The starting design is a 75-residue minibinder that lays its second and third helices against the target, mitochondrial Cx9C motif-containing protein 4 from Hypocreomycetidae.

Target sequence: MDWRKGQKEDLKVNPPCHPRAFELTDCLTKNGYKEEKCQSVILSLYECCEAFYRSNGESAVSASCPKPDLLRLKLMRLREESCEPASTN

Starting design: GEEEEVSEEEVERILRKLRKRGLRVDRHEVREIFSIWVRIFGNPDPEKLEEFFVDVYGEALEKERRARRRARRRQ

The two are predicted to dock like this:
């Protein structure tokens, strides 16, 4: 039995996407508060929020999600940054 | 770029709420993590973001406390 439904299960919790915010905070605590080390978790949070607004309309509210305009900007930036593999320079 | 600053009043409210739940909380860690939260969520509603942070971070602290208690039993 597959108990994990990915984003669909995250949308059903209260507030929607709450598990992604928990993983983000856990990641930051374990990685010395370095946001760069937690980008995949942040991306997962924003993608959950994208699905939330798609399902409920952009007038909907979740404590786990930035407003739609900010979400769109943040997603665009993160997706561009994930194409840059290293900051070794 | 200049980072957004979290006010000491916000940090103090967060600390008070977490300590009332019996959790040991480091002021510096709260300031650091909550500052990142403000950047990530945009802080559109400061009171709601604060309450959400207390809930999520409190869960993380409780989970860590349970793990520490488990490790100490092995003594």
């Amino acid at each position: 039995m597959d108990w994990r439904k990915g984003q669909k299960e995250d949308l059903k919790v209260n507030p929607p996407c709450h598990p992604r915010a928990f993983e983000l905070t856990d990641c930051l605590t374990k990685n010395g508060y370095k946001e760069e080390k937690c980008q995949s978790v942040i991306l997962s949070l924003y993608e959950c929020c994208e699905a939330f607004y798609r399902s409920n309309g952009e007038s909907a509210v979740s404590a786990s999600c930035p407003k739609p305009d900010l979400l769109r900007l943040k997603l665009m930036r993160l997706r561009e940054e994930s194409c840059e593999p290293a900051s070794t320079n | 770029g200049e980072e957004e600053e979290v006010s000491e009043e916000e940090v103090e409210r967060i600390l008070r709420k977490l300590r009332k739940r019996g959790l040991r909380v480091d002021r510096h860690e709260v300031r650091e993590i909550f500052s990142i939260w403000v950047r990530i969520f945009g802080n559109p509603d400061p009171e709601k973001l604060e309450e959400f942070f207390v809930d999520v971070y409190g869960e993380a602290l409780e989970k860590e406390r349970r793990a520490r208690r488990r490790a100490r039993r092995r003594q």

Binder helix 2 runs from target Tyr33 toward a hydrophobic patch around Leu24, Ile42 and Tyr46, while helix 3 covers target His18, Phe22 and Thr25. All structures and effects on binding here come from computational prediction, not measurement. Each variant alters the reference, the best binder so far.

## Variant 1: position 60

Ala60→Val enlarges a side chain that rests on target Phe22. The predicted effect on binding is an improvement, so this becomes the reference. Valine also reaches target Thr25 and Asp26, probably filling space that alanine leaves empty, and binder Lys63 gains a salt bridge to Asp26.

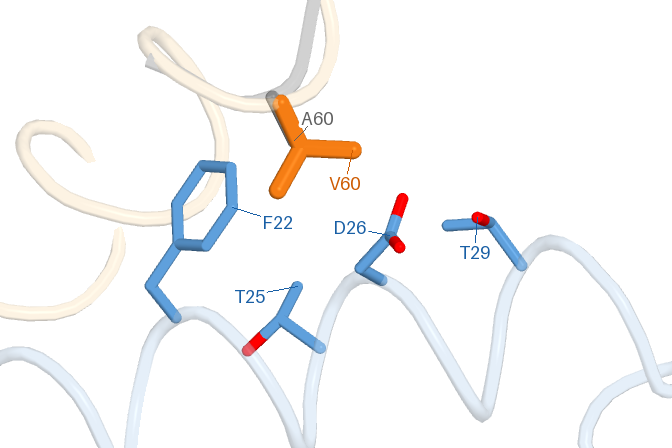
Ala60→Val beside target Phe22, Thr25 and Asp26, with the old side chain gray, the new one orange and target residues blue. Dashes in these pictures mark polar contacts in a single prediction; a bond that most other predictions lack is treated as absent in the text.

## Variant 2: positions 40, 59 and 64

Ile40→Arg + Glu59→Gln + Glu64→Gln alters a residue nestled against target Leu24, Ile42 and Tyr46, and glutamates hydrogen-bonded to target His18 and Thr29. Predicted binding weakens. Arg40 pairs with target Glu35 but leaves Leu24 and approaches the like-charged Lys74, while Gln59 loses the His18 bond. Either could contribute.

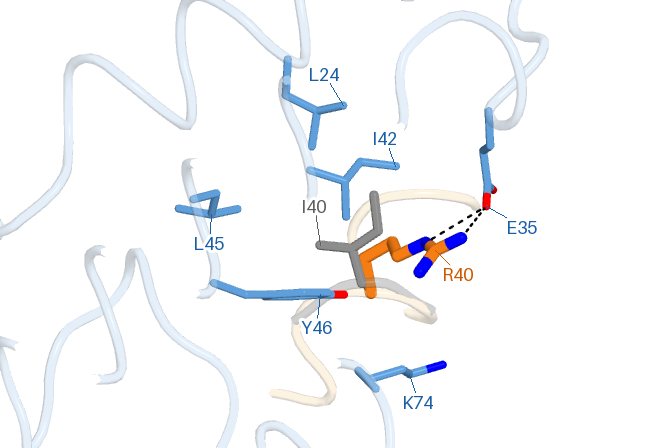
Ile40→Arg among target Leu24, Glu35, Ile42, Tyr46 and Lys74.

## Variant 3: positions 36 and 63

In Ile36→Trp + Lys63→His, the isoleucine lies on target Leu28, Tyr33 and Glu35, and the lysine contacts target Phe22 and Asp26. This variant should bind less avidly than the reference. Trp36 bonds to the Tyr33 backbone but leaves Leu28, and the salt bridges from binder positions 39 and 63 disappear, plausibly outweighing that gain.

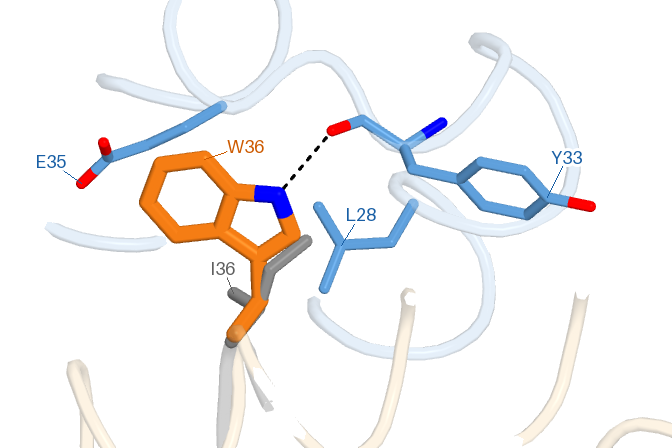
Ile36→Trp near target Leu28, Tyr33 and Glu35.

## Variant 4: positions 39 and 41

Arg39→Met + Phe41→Arg replaces the salt-bridge partner of target Glu35 and a ring lying against target Leu45, Ser64 and Cys65. The computed effect is neutral, and the reference stays. Met39 retains a backbone bond to target Lys74, while Arg41 bonds to the backbone of target Ala63. Gains may offset losses.

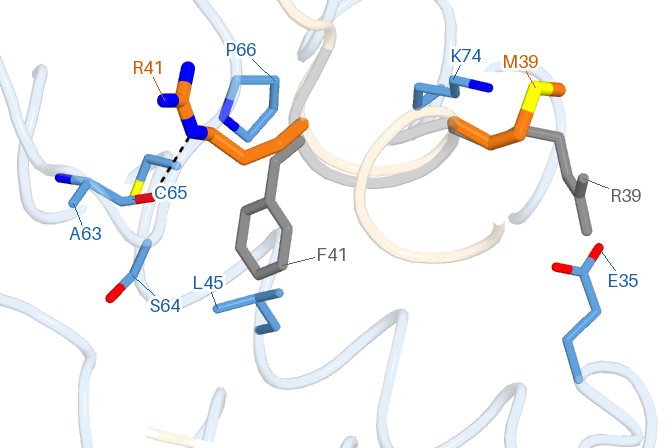
Arg39→Met + Phe41→Arg near target Glu35, Ala63, Cys65 and Lys74.

## Variant 5: positions 29 and 40

Glu29→Phe + Ile40→Trp changes a hydrogen-bond partner of target Tyr33 and the isoleucine in the hydrophobic patch. Modelled binding weakens. Phe29 cannot keep the bond, and Trp40 reaches target Leu28 and Glu35 but loses Tyr46, suggesting an awkward fit.

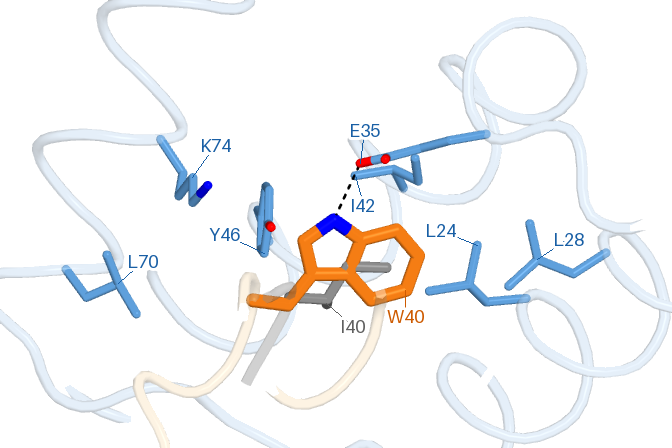
Ile40→Trp among target Leu24, Leu28, Glu35, Ile42 and Tyr46.

## Variant 6: positions 40 and 64

Ile40→Gln + Glu64→Arg alters the same isoleucine and the glutamate bonded to target Thr29. The variant is expected to bind less avidly. Gln40 trades hydrophobic packing for hydrogen bonds to target Glu35 and Tyr46, probably a poor exchange, and Arg64 only grazes Thr29.

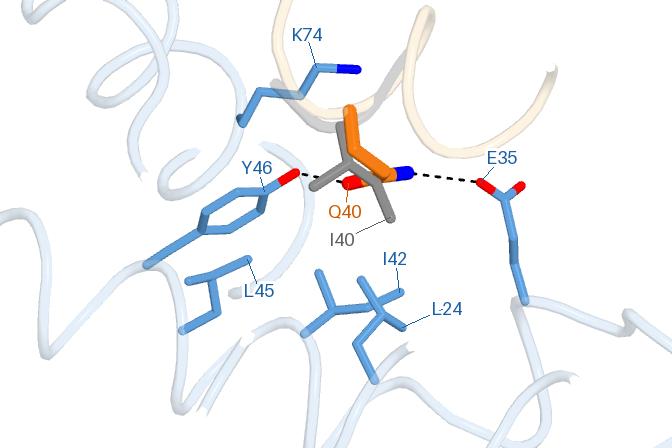
Ile40→Gln among target Leu24, Glu35, Ile42 and Tyr46.

## Variant 7: position 37

Trp37→Ile replaces a ring that touches target Ala21 and hydrogen-bonds to Thr25. The predicted effect is a reduction in binding. Isoleucine merely brushes target Leu24 and Thr25, so the indole's reach and its donor nitrogen are probably missed.

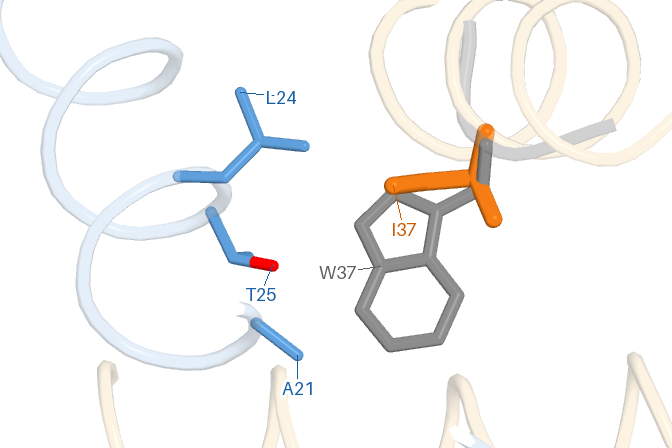
Trp37→Ile near target Ala21, Leu24 and Thr25.

## Variant 8: positions 33 and 41

Ile33→Val + Phe41→Leu shrinks one residue on target Leu28 and Tyr33 and another on target Leu45, Ser64 and Cys65. Predicted binding improves, and both substitutions enter the reference. Val33 keeps only Tyr33, and Leu41 only Cys65. The contacts do not explain the gain, and neither substitution can be credited alone.

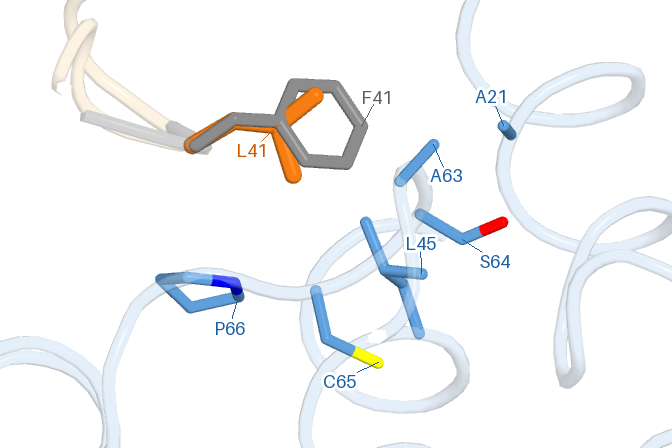
Phe41→Leu near target Leu45, Ser64 and Cys65.

## Variant 9: position 44

Pro44→Glu changes a loop residue touching target Lys67. The variant should bind about as well as the reference, which stays. Glutamate keeps the contact without forming a salt bridge, so its charge apparently adds little.

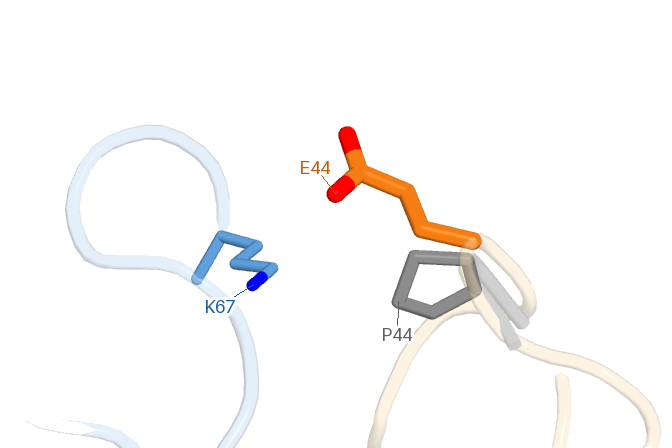
Pro44→Glu beside target Lys67.

## Variant 10: position 28

His28→Phe alters a residue that just skims target Tyr33. The computed effect is a reduction in binding. Phenylalanine finds no lasting contact, and binder Glu29 loses its hydrogen bond to Tyr33, so the cost may be indirect.

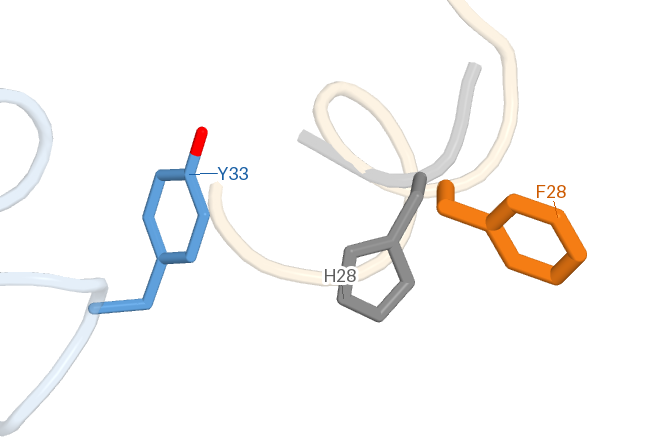
His28→Phe near target Tyr33.

## Variant 11: positions 39, 41 and 56

Arg39→Asn + Leu41→Val + Val56→Ile changes residues contacting target Glu35, Cys65 and Phe22, respectively. Predicted binding weakens sharply. Asn39 swaps the salt bridge for hydrogen bonds, Val41 still meets Cys65, and Ile56 adds target His18, Ala21 and Thr25. Crowding is possible, but the contacts single out no cause.

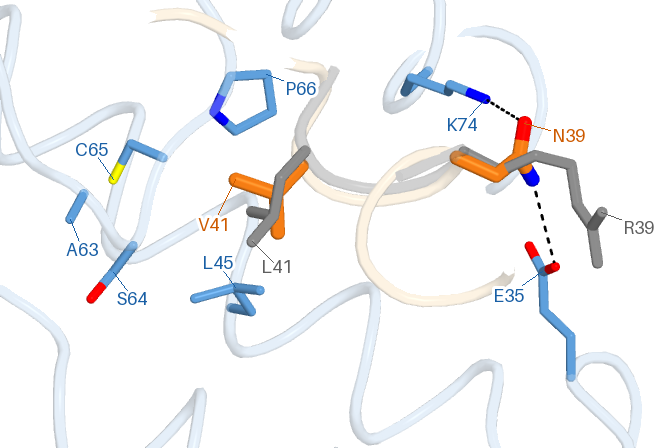
Arg39→Asn + Leu41→Val near target Glu35, Cys65 and Lys74.

## Variant 12: position 57

Tyr57→His changes the ring resting on target Thr25. This variant should bind less avidly. Histidine keeps that contact, though binder Pro44 loses target Lys67. The smaller, more polar ring may cover the surface less well.

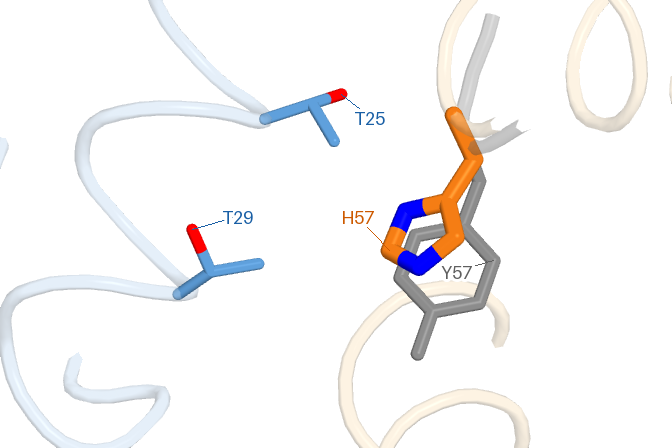
Tyr57→His near target Thr25 and Thr29.

## Variant 13: position 36

Ile36→Gly removes the side chain lying on target Leu28, Tyr33 and Glu35. The predicted effect is neutral, and the reference stays. Glycine scarcely reaches Glu35, which binder Ile40 now touches. Packing at position 36 appears dispensable.

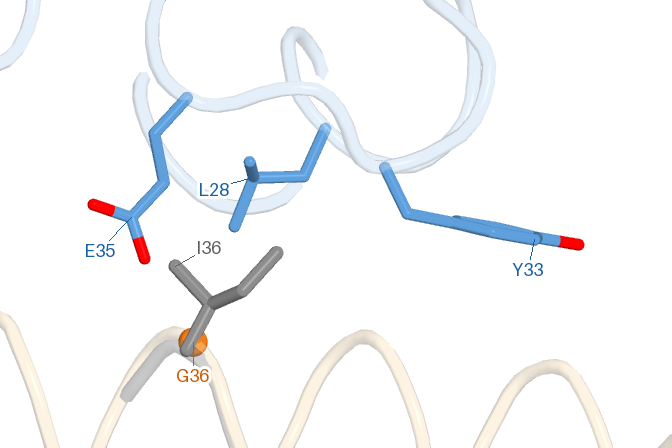
Ile36→Gly near target Leu28, Tyr33 and Glu35.

## Variant 14: position 29

Glu29→Trp replaces a residue that touches target Thr29 and hydrogen-bonds to Tyr33. Modelled binding weakens. Tryptophan lies against Tyr33 but loses both the bond and Thr29. Although binder Tyr57 now bonds to Tyr33, the site seems to prefer glutamate's acceptor to an aromatic ring.

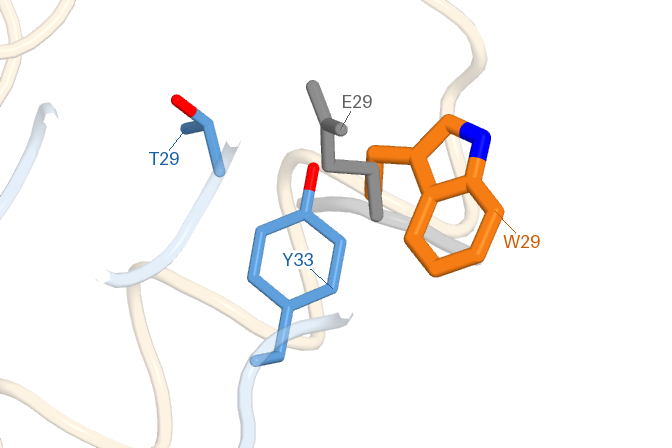
Glu29→Trp near target Thr29 and Tyr33.

## Variant 15: positions 33 and 40

Val33→Trp + Ile40→Met alters residues on target Tyr33 and in the hydrophobic patch. The variant is expected to bind far less avidly. Trp33 spreads across target Thr25, Leu28, Thr29 and Tyr33, while binder Trp37 loses its Thr25 bond and Met40 stops packing against target Tyr46. The large ring may displace its neighbors, though methionine could share the blame.

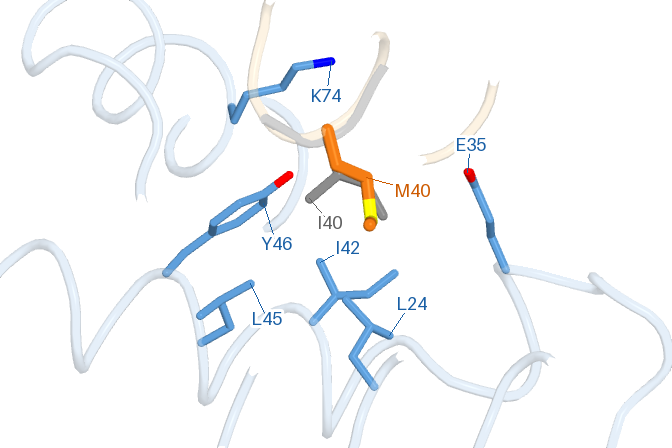
Ile40→Met among target Leu24, Ile42 and Tyr46.

## Variant 16: positions 32, 52 and 64

In Glu32→Gln + Phe52→Tyr + Glu64→Lys, Glu32 touches target Tyr33, Phe52 sits among target Pro15, His18, Ala21, Ala63 and Ser64, and Glu64 lies near the like-charged target Asp26. The predicted effect is an improvement, and all three enter the reference. Gln32 keeps its contact, Tyr52 adds hydrogen bonds to His18 and Ser64, and Lys64 forms a salt bridge with Asp26 while still bonding to target Thr29. Better polar pairing is the likely reason, though the contributions cannot be separated.

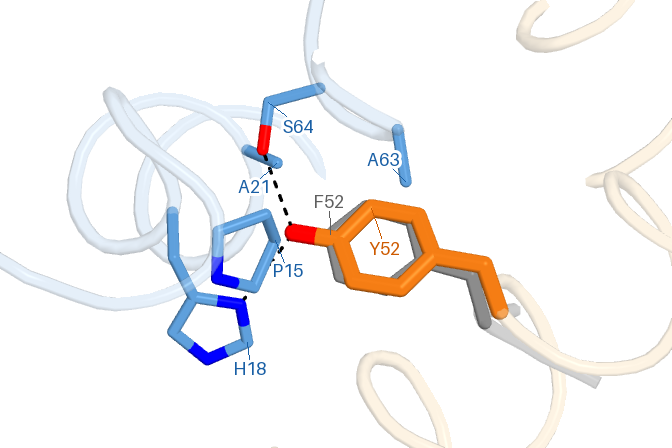
Phe52→Tyr among target Pro15, His18, Ala63 and Ser64.

## Variant 17: positions 32, 39 and 41

Gln32→Gly + Arg39→Lys + Leu41→Val changes residues contacting target Tyr33, Glu35 and Cys65, respectively. Predicted binding weakens greatly. Lys39 preserves the salt bridge, but Val41 shifts to target Ser64, Gly32 nearly loses Tyr33, and binder Glu29 no longer bonds to it. Glycine and valine both suit helices poorly and may loosen helix 2.

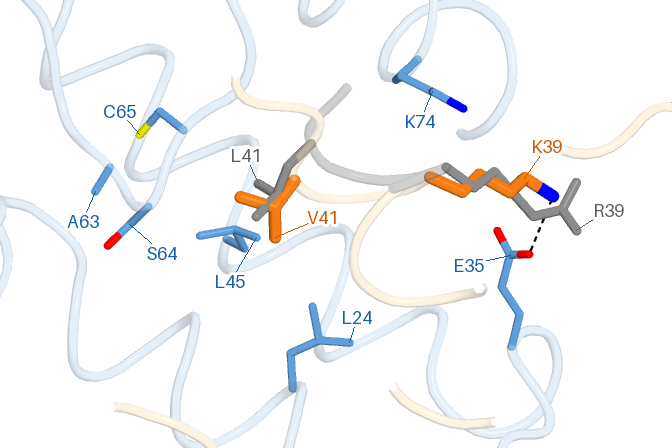
Arg39→Lys + Leu41→Val near target Glu35, Ser64, Cys65 and Lys74.

## Variant 18: positions 44 and 69

Pro44→Glu + Arg69→Ala alters the loop contact with target Lys67 and an arginine with no persistent target partner. The variant should bind much as the reference does, and is not kept. Glu44 still touches Lys67 and Ala69 makes no steady contact, so both positions appear tolerant.

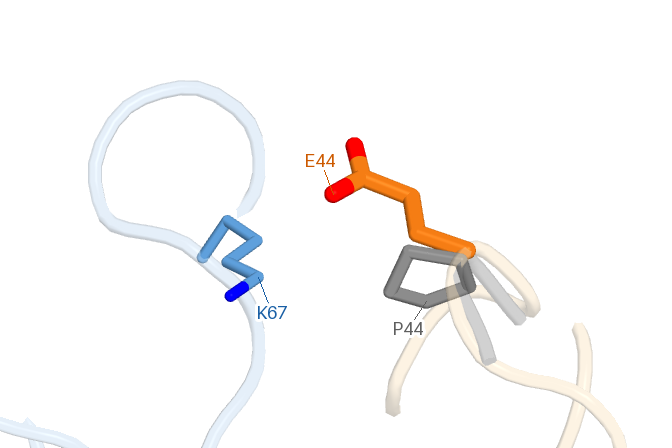
Pro44→Glu next to target Lys67.

## What the predictions favor

The best design is variant 16, carrying Glu32→Gln + Ile33→Val + Phe41→Leu + Phe52→Tyr + Ala60→Val + Glu64→Lys. Its interface is modelled with confidence, and it is predicted to bind far better than the starting design.

Final design: GEEEEVSEEEVERILRKLRKRGLRVDRHEVRQVFSIWVRILGNPDPEKLEEYFVDVYGEVLEKKRRARRRARRRQ

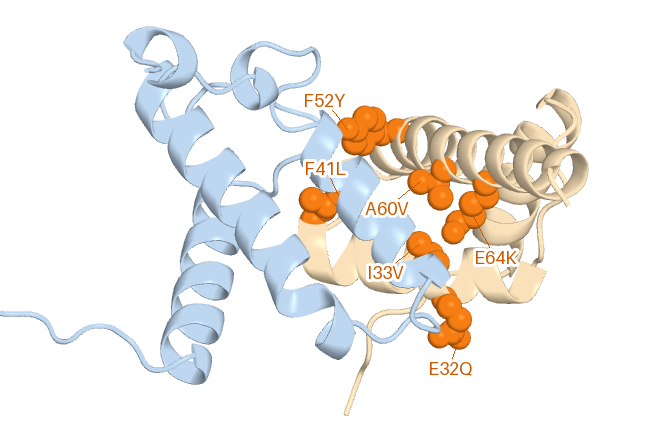
The final complex, with the target pale blue, the binder pale orange and side chains that differ from the start as orange spheres.

On binder helix 2, the predictions favor glutamate at 29 to bond with target Tyr33, the neighboring histidine at 28, and tryptophan at 37 to bond with target Thr25. Isoleucine at 40 appears to suit the patch of target Leu24, Ile42 and Tyr46, since every variant replacing it fares worse, though always alongside other substitutions. Valine at 33 and leucine at 41 are favored as a pair.

On helix 3, they favor valine at 60 over target Phe22 and tyrosine at 57 against target Thr25. Tyrosine at 52, bonding to target His18 and Ser64, and lysine at 64, facing target Asp26, are supported jointly with glutamine at 32.

Binder positions 36, 44 and 69 tolerate the glycine, glutamate and alanine tried there. The predictions discourage aromatic rings at 29 and, less certainly because other substitutions accompany them, tryptophan at 33 or 36 and valine at 41. Extra contacts are no guarantee of better predicted binding, especially when they come at the expense of existing hydrogen bonds.